# Side-chain replacements in a minibinder against a phage P1-related protein

The target was a phage P1-related protein from Bacillota.

Target sequence: MTLVKNKCCLNGPLPYTTTNDELYDYFIKNIYYGDLKINGMKIKVFTTPVEDNRIQGYFHLTTKTKKDFGIKIRMKEKRAYFINYIVPMINNYLRCSDCKNLECNKIKVWTAPYKNTKRTKLLYSDELYSYIIILEKNKNDMYIVSSYLIDEPGYLENVLKEYNKYKKVS

Starting binder sequence: MSYKVTEEQKELLREMLRRLENGEDVSEVLTEENKKKLEEIVIKLFVSPDTEIVDLNFDVDFDDPDEAKKFLKHLLEKANQ

Backbone model:
Amino acid sequence: MTLVKNKCCLNGPLPYTTTNDELYDYFIKNIYYGDLKINGMKIKVFTTPVEDNRIQGYFHLTTKTKKDFGIKIRMKEKRAYFINYIVPMINNYLRCSDCKNLECNKIKVWTAPYKNTKRTKLLYSDELYSYIIILEKNKNDMYIVSSYLIDEPGYLENVLKEYNKYKKVS
Amino acid sequence: MSYKVTEEQKELLREMLRRLENGEDVSEVLTEENKKKLEEIVIKLFVSPDTEIVDLNFDVDFDDPDEAKKFLKHLLEKANQ
């Protein structure tokens, strides 16, 4: 018998039929209140401003805003359906060296300079999707400052180059 | 293509602007029904068809006829590009 495949911690995005209320409930329960930690530091999201009874961290991870004369439009982006990657990527990246899933490309984690600070990045990339989480330390906490899908092959190459440069230092 | 604003929708913009230029009360021109039609036009101008809108807000004082006219002129200009 061939090797038994480990249960995959990343099984694709949330269904594209998931409503904004369901996405927000997921975000609140699993990310905001999820008690996530990396390197012993609590992971936090931005809470202000509050719009439509939702905290800014939700919009920051899920939407793009377009402004024009007299108009403000907030649009849901495809990355909104990938917020279910955040918890397993943060919880499981240390276990990737022992993971028996031979078809998994593994979660890549590194810390690189950014202006006067450092940013910790988590990347999962497979043949369909590349999702990155960007964290920045503030005092004793780590903030999710960005997360997104990488859709351009050239940009992915640059991200992987940075990973290879800094992976031994992280 | 981004020019999916119909000629009927462009004529709505021209008619609303004409009514305001002729001194009609802003509240009679910019009814809730007409504001909803403006939202449909804005969506066609600024949002691709397969994109879900979470929130759309006008930051225009629709009680000020000069601001309302400027906004309608802006939308009509965009619709004709």
């Amino acid at each position: 018998m061939t090797l038994v495949k480990n249960k995959c911690c990343l099984n694709g995005p949330l269904p594209y039929t998931t409503t904004n209320d369901e996405l927000y409930d997921y975000f609140i329960k699993n990310i905001y209140y999820g008690d996530l930690k990396i390197n012993g530091m609590k992971i936090k999201v931005f809470t202000t401003p509050v719009e439509d009874n939702r905290i800014q961290g939700y919009f920051h991870l899920t939407t793009k805003t377009k402004k024009d004369f007299g108009i403000k439009i907030r649009m849901k982006e495809k990355r909104a359906y990938f917020i279910n990657y955040i918890v397993p990527m943060i919880n499981n990246y240390l276990r990737c060296s022992d993971c028996k899933n031979l078809e998994c490309n593994k979660i890549k984690v590194w810390t690189a300079p950014y202006k006067n600070t450092k940013r910790t990045k988590l990347l999962y990339s497979d043949e369909l999707y590349s999702y990155i989480i960007i964290l920045e330390k503030n005092k004793n906490d780590m903030y999710i400052v960005s997360s997104y899908l990488i859709d351009e092959p050239g940009y992915l190459e640059n991200v992987l180059k940075e990973y290879n440069k800094y992976k031994k230092v992280s | 293509m981004s020019y999916k604003v119909t000629e009927e929708q462009k004529e709505l913009l021209r008619e609303m602007l004409r009514r305001l230029e002729n001194g009609e009360d802003v509240s009679e021109v910019l009814t809730e029904e007409n504001k909803k039609k403006l939202e449909e036009i804005v969506i066609k101008l600024f949002v691709s068809p397969d994109t879900e809108i979470v929130d759309l807000n006008f930051d225009v004082d629709f009680d000020d006829p000069d601001e309302a006219k400027k906004f309608l002129k802006h939308l009509l200009e965009k619709a004709n590009q």

All structures and effects on binding were computed, and none has been tested experimentally.

## H74L

Binder H74, in helix 3, hydrogen-bonded to target D68 and lay against target F69. Compared with the starting design, the H74L variant was predicted to bind more weakly. Leucine still met F69 but could not form the hydrogen bond, and binder K70 and F71 lost contact with F69. A polar group here probably helped seat the helix.

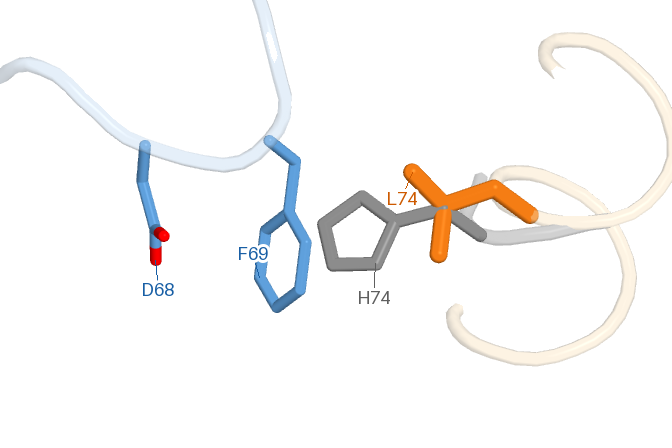
H74L beside target D68 and F69, with the old side chain in gray, the new one in orange and target residues in blue. Each close-up shows one of several predicted models, with close polar atoms joined by dashes; a bond that most other predictions lack is treated as absent in the text.

## F71Y

Binder F71, also in helix 3, rested against target F69, G70 and I71. In the model, F71Y looked like a step backward. Tyrosine lost target I71, and the hydrogen bond from binder H74 to target D68 disappeared. The added hydroxyl may have fitted poorly in this largely nonpolar site.

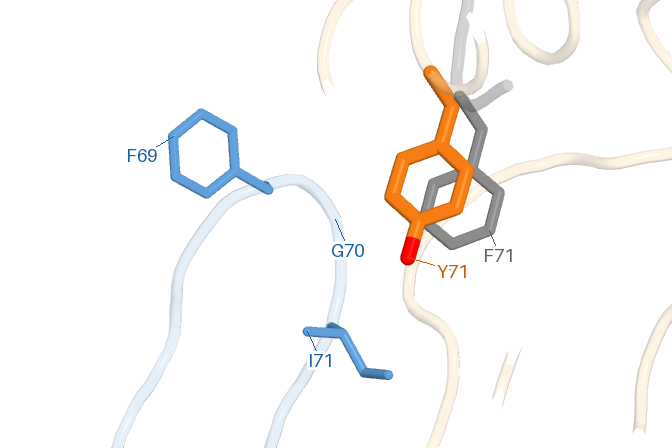
F71Y with target F69, G70 and I71.

## E52L

Binder E52, in the loop before the strand, hydrogen-bonded to target N20 and engaged target K76 through both a salt bridge and a backbone hydrogen bond. E52L seemed to hurt predicted binding severely. The variant could not be placed reliably on the target, so its contacts were unknown. A nonpolar side chain was presumably ill suited to these polar partners.

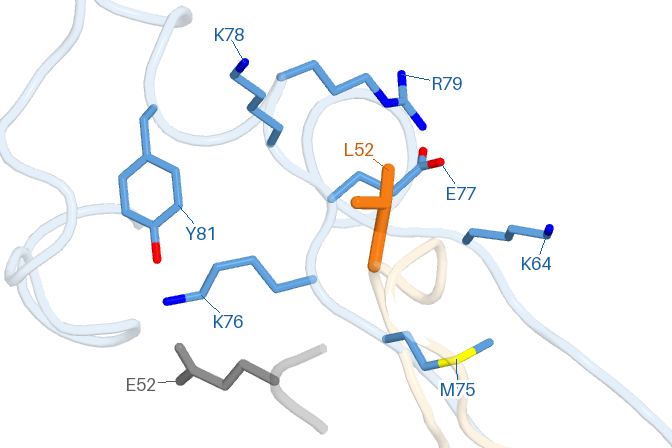
E52L overlaid on the earlier design's pose, near target M75, K76, E77 and Y81.

## I53W

Binder I53, in the same loop, contacted target I73. After I53W, the binder was expected to lose affinity relative to the starting design. Tryptophan lay along target R74, M75 and K76 instead and made a backbone hydrogen bond to K76, while binder E52 and V54 lost theirs to K76 and R74. The bulky ring apparently disturbed the backbone pairing.

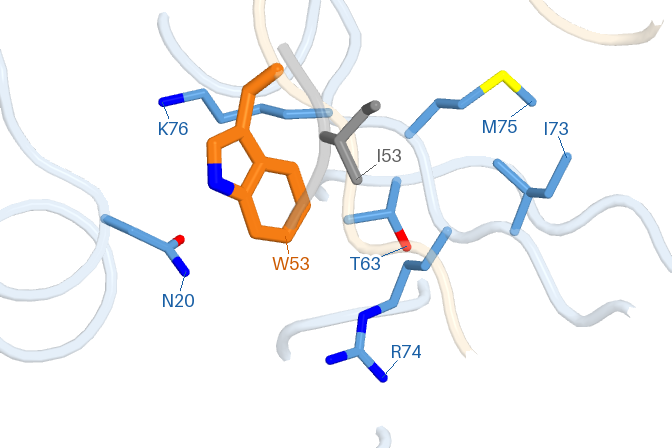
I53W with target I73, R74, M75 and K76.

## I53V, L56M and F71E

Binder I53 and the strand residue L56 both touched target I73, while binder F71 covered target F69, G70 and I71. Once I53V, L56M and F71E were introduced, the modeled interaction weakened. No dependable binding arrangement emerged. Placing a charge against nonpolar residues at position 71 was a plausible cause, but the replacements were not separated.

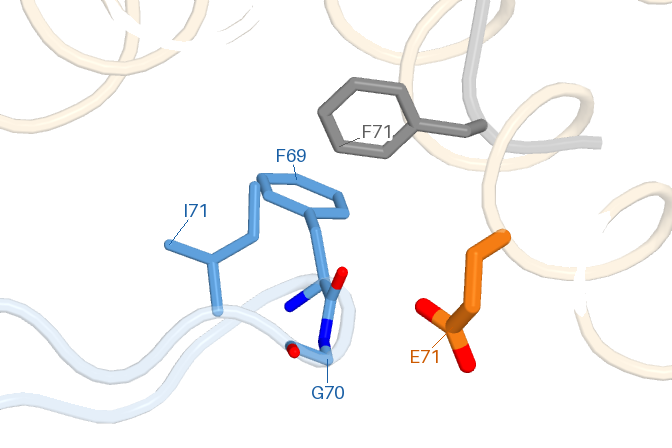
F71E with target F69, G70 and I71.

## L75V

Binder L75, in helix 3, only grazed target I71. L75V was predicted to improve binding, and the variant became the current lead. Valine made similarly marginal contact with I71, so the contacts did not explain the gain.

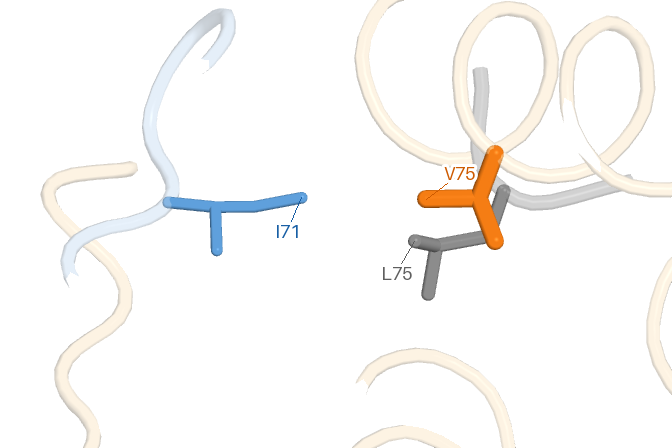
L75V with target I71.

## F46I

Binder F46, in helix 2, lay against target K66, D68, I71 and I73, with a backbone hydrogen bond to K66. Against the current lead, the F46I variant was predicted to bind far more weakly. Its position on the target was uncertain. Short, branched isoleucine probably could not span the surface that phenylalanine covered.

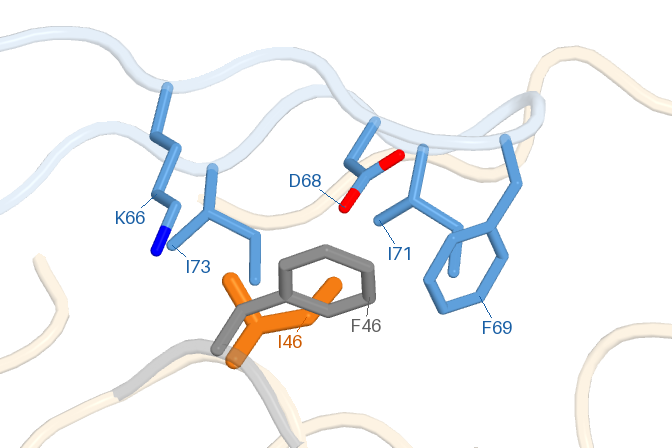
F46I with target K66, D68, I71 and I73.

## F46L, V60S and K70N

Besides binder F46 and its patch around target I71 and I73, this variant altered binder V60, a loop residue touching target G70, and binder K70, a helix 3 residue touching target F69. Together, F46L, V60S and K70N looked like a large step backward in the prediction. The model offered no trustworthy complex. Reduced nonpolar coverage may have been responsible, although no single replacement could be blamed.

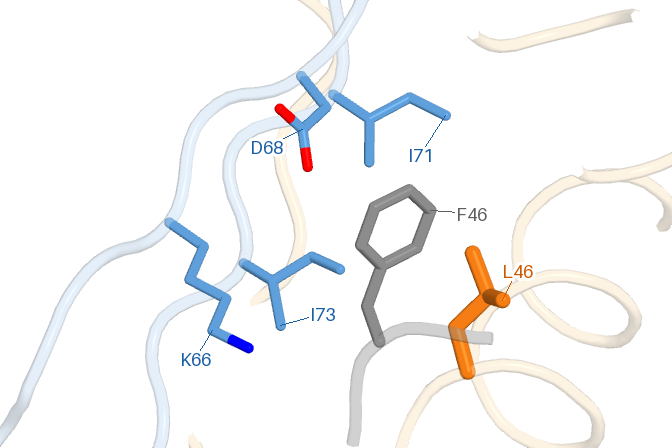
F46L with target K66, D68, I71 and I73.

## D55V

Binder D55, in the strand, made a backbone hydrogen bond with target R74 but sat near the like charge of target E51. D55V seemed to help predicted binding and was carried forward into the current lead. Valine kept the backbone bond and contacted target E51, F59 and R74, while binder V54 traded its packing against R74 for target N20, F59 and T63. Relief of charge repulsion and valine's preference for strands were likely contributors.

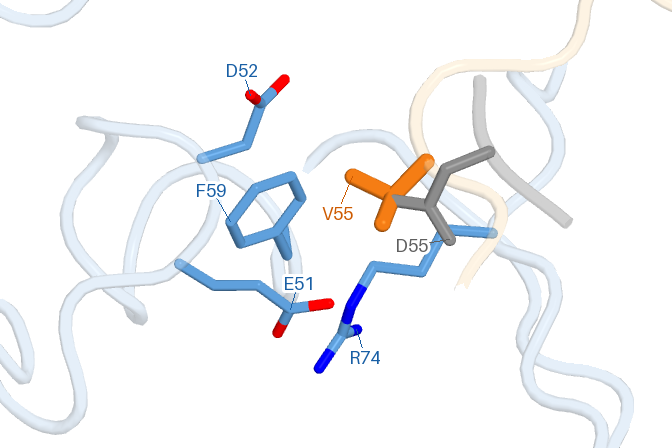
D55V with target E51, D52, F59 and R74.

## E52D, L56D and F71Y

In the current lead, binder E52 formed its salt bridge with target K76, binder L56 brushed target K72 and I73, and binder F71 contacted target F69 and I71. After E52D, L56D and F71Y, the binder was expected to show a large loss of affinity. No reliable placement was found. F71Y had already been unfavorable alone, and a shortened acid at 52 or a charge beside target I73 could have added to the cost.

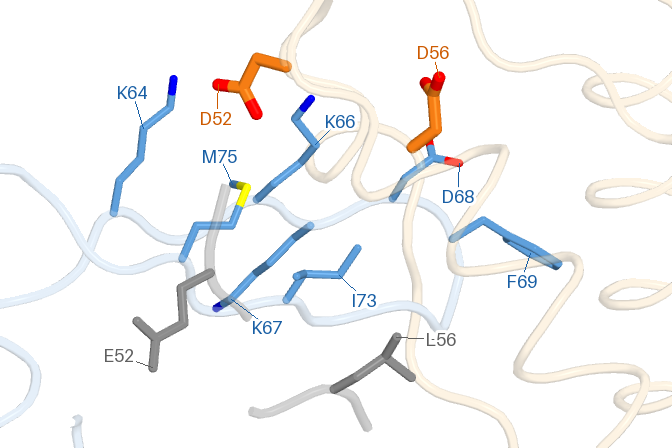
E52D and L56D overlaid on the earlier design's pose, with target residues including K64, K66, I73 and M75.

## E52K

Binder E52 still held target K76 through its backbone and its charged side chain. Once E52K was introduced, the predicted interaction weakened. Lysine retained the backbone bond and reached the backbone of target Y16, but replaced the salt bridge with a like-charge pairing. Unlike leucine, it preserved a defined complex, suggesting that a long polar side chain was partly tolerated and a negative charge preferred.

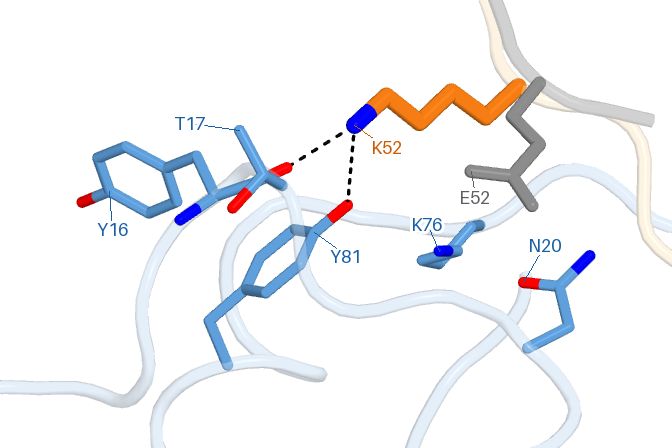
E52K with target Y16, N20 and K76.

## I53V, N57T and F58L

Binder I53 touched target I73; in the strand, binder N57 paired with the backbone of target K72, and binder F58 lay against target I71. The combination of I53V, N57T and F58L was predicted to improve binding and became the current lead.

Valine and threonine preserved the earlier contacts, whereas leucine only skimmed target G70 and I71. Binder V55 gained target D52 and binder F71 regained target G70, though some packing against target F59 and R74 was lost. Threonine's strand preference may have helped, but the gain could not be assigned to any one replacement.

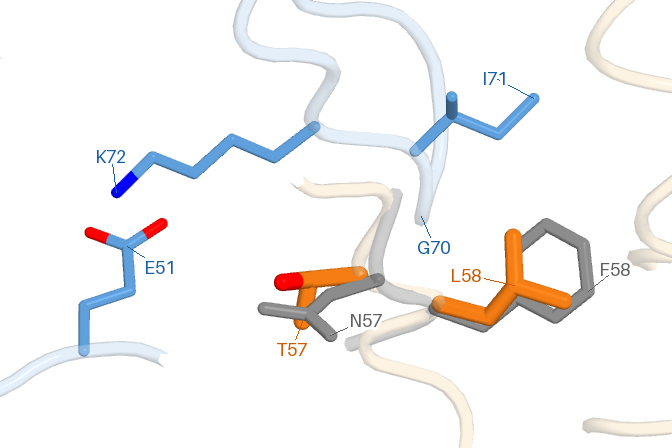
N57T and F58L with target E51, G70, I71 and K72.

## D59R

Binder D59, in the loop after the strand, made a backbone hydrogen bond with target G70. The D59R variant and the current lead were predicted to bind about equally, and the lead was retained. Arginine kept that bond and added contact with G70. Tolerance of a charge reversal suggested that this position acted mainly through its backbone.

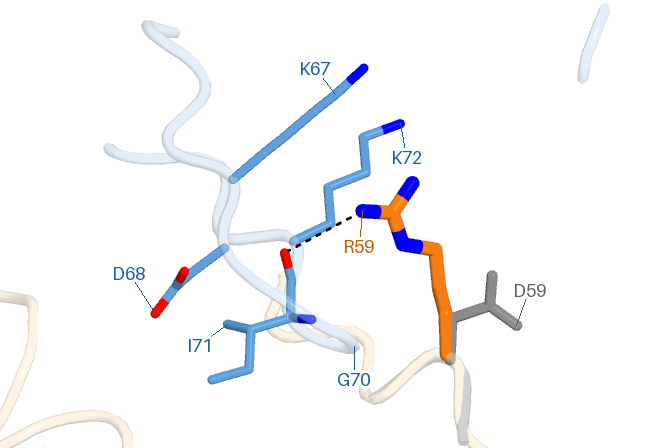
D59R with target D68, G70, I71 and K72.

## F46M

Binder F46 continued to cover target K66, D68, I71 and I73. Computationally, F46M looked like an even trade and was not adopted. Methionine preserved these contacts and the backbone hydrogen bond to K66, and binder K78 gained a salt bridge with target D68. Its long, flexible side chain probably supplied the reach that isoleucine lacked.

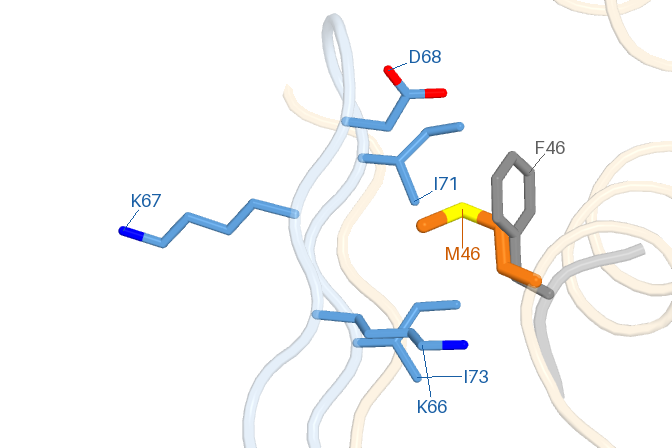
F46M with target K66, D68, I71 and I73.

## D59E

Binder D59 met target G70 through a backbone hydrogen bond. D59E seemed not to matter for predicted binding, leaving the current lead unchanged. Like arginine, glutamate kept the bond and added contact with G70, again implying little dependence on the side chain.

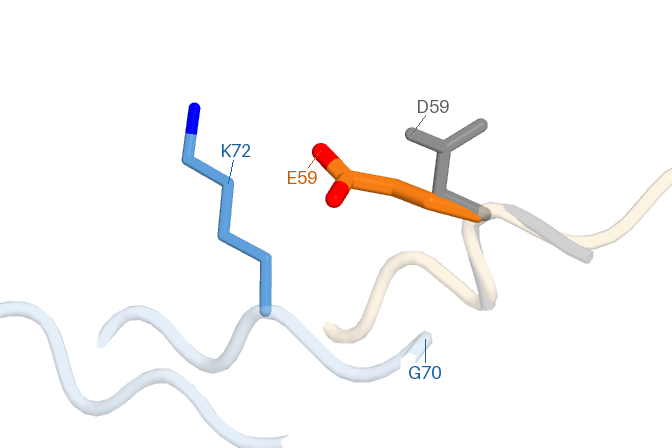
D59E with target G70 and K72.

## L56K

Binder L56 rested against target I73 in the current lead. After L56K, the binder was expected to suffer a large loss of affinity. Lysine left I73 and made only glancing contact with target K72, and binder H74 lost its hydrogen bond to target D68. Small packing gains by binder V55 and L58 apparently could not offset placing a charge at this hydrophobic site.

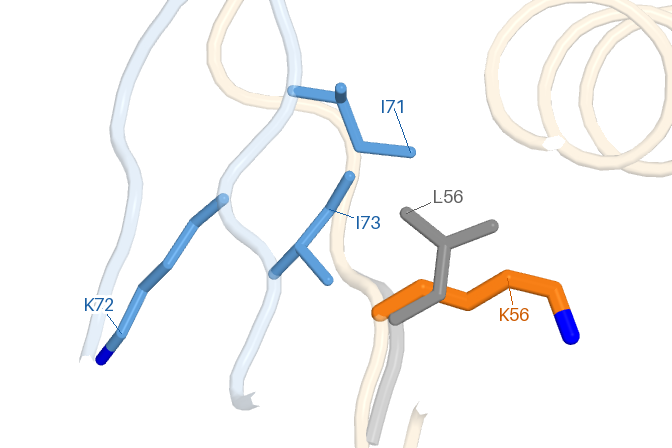
L56K with target I71, K72 and I73.

## L58V

Binder L58 lightly touched target G70 and I71. Once L58V was introduced, the modeled interaction weakened. Valine no longer reached I71, and binder F71 lost contact with target G70. The shorter side chain probably left this region underfilled.

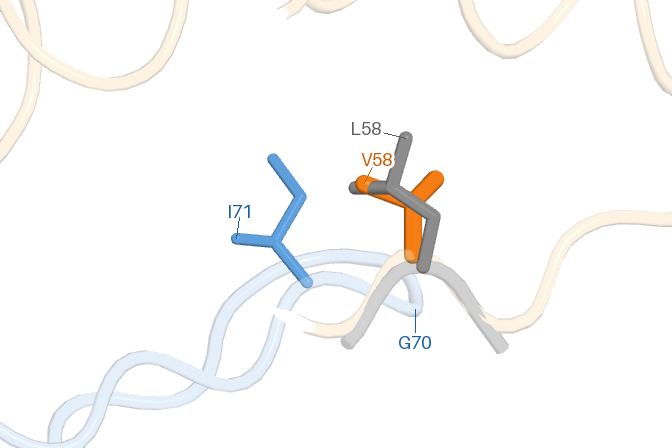
L58V with target G70 and I71.

## L56F

Binder L56 provided aliphatic contact with target I73. L56F was predicted to weaken binding. Phenylalanine still met I73, and binder V55 and L58 gained some packing, but binder F46 lost its packing against target K66 and binder F71 lost target G70. The larger ring may have displaced its neighbors, suggesting that size mattered alongside hydrophobicity.

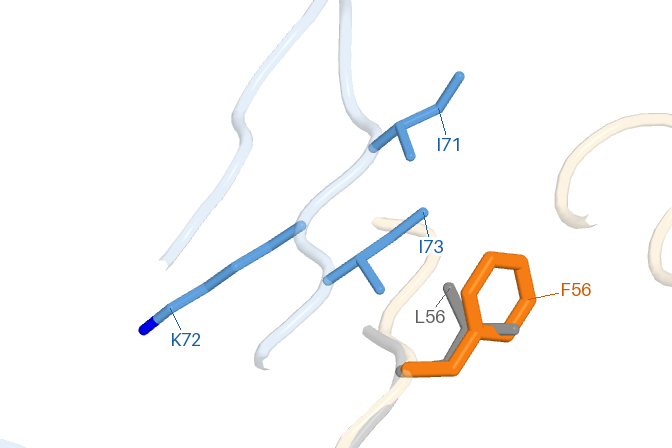
L56F with target I71, K72 and I73.

## Final design and target preferences

The best design carried I53V, D55V, N57T, F58L and L75V. It was predicted to bind far better than the starting design, with a confidently modeled interface.

Final binder sequence: MSYKVTEEQKELLREMLRRLENGEDVSEVLTEENKKKLEEIVIKLFVSPDTEVVVLTLDVDFDDPDEAKKFLKHVLEKANQ

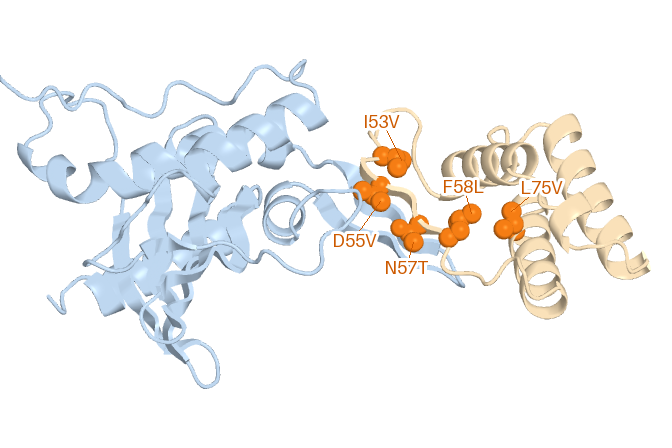
The final complex, with the target in pale blue, the binder in pale orange and side chains differing from the start as orange spheres.

The predictions favored an extended binder segment paired with the target backbone: binder 52 with K76, 54 and 55 with R74, 57 with K72, and 59 with G70. Along it, they favored glutamate at 52 opposite target K76 and valine over aspartate at 55 near target E51. Position 59 accepted either charge.

Target I71 and I73 called for closely fitted hydrophobic side chains on the binder: phenylalanine or methionine at 46, a compact aliphatic residue at 53, leucine at 56, and more reach than valine at 58. In binder helix 3, the models preferred phenylalanine at 71 against target F69 to I71, histidine at 74 for its hydrogen bond to target D68, and valine at 75.

The predictions argued against isoleucine at binder position 46, leucine or lysine at 52, tryptophan at 53, lysine or phenylalanine at 56, tyrosine at 71 and leucine at 74.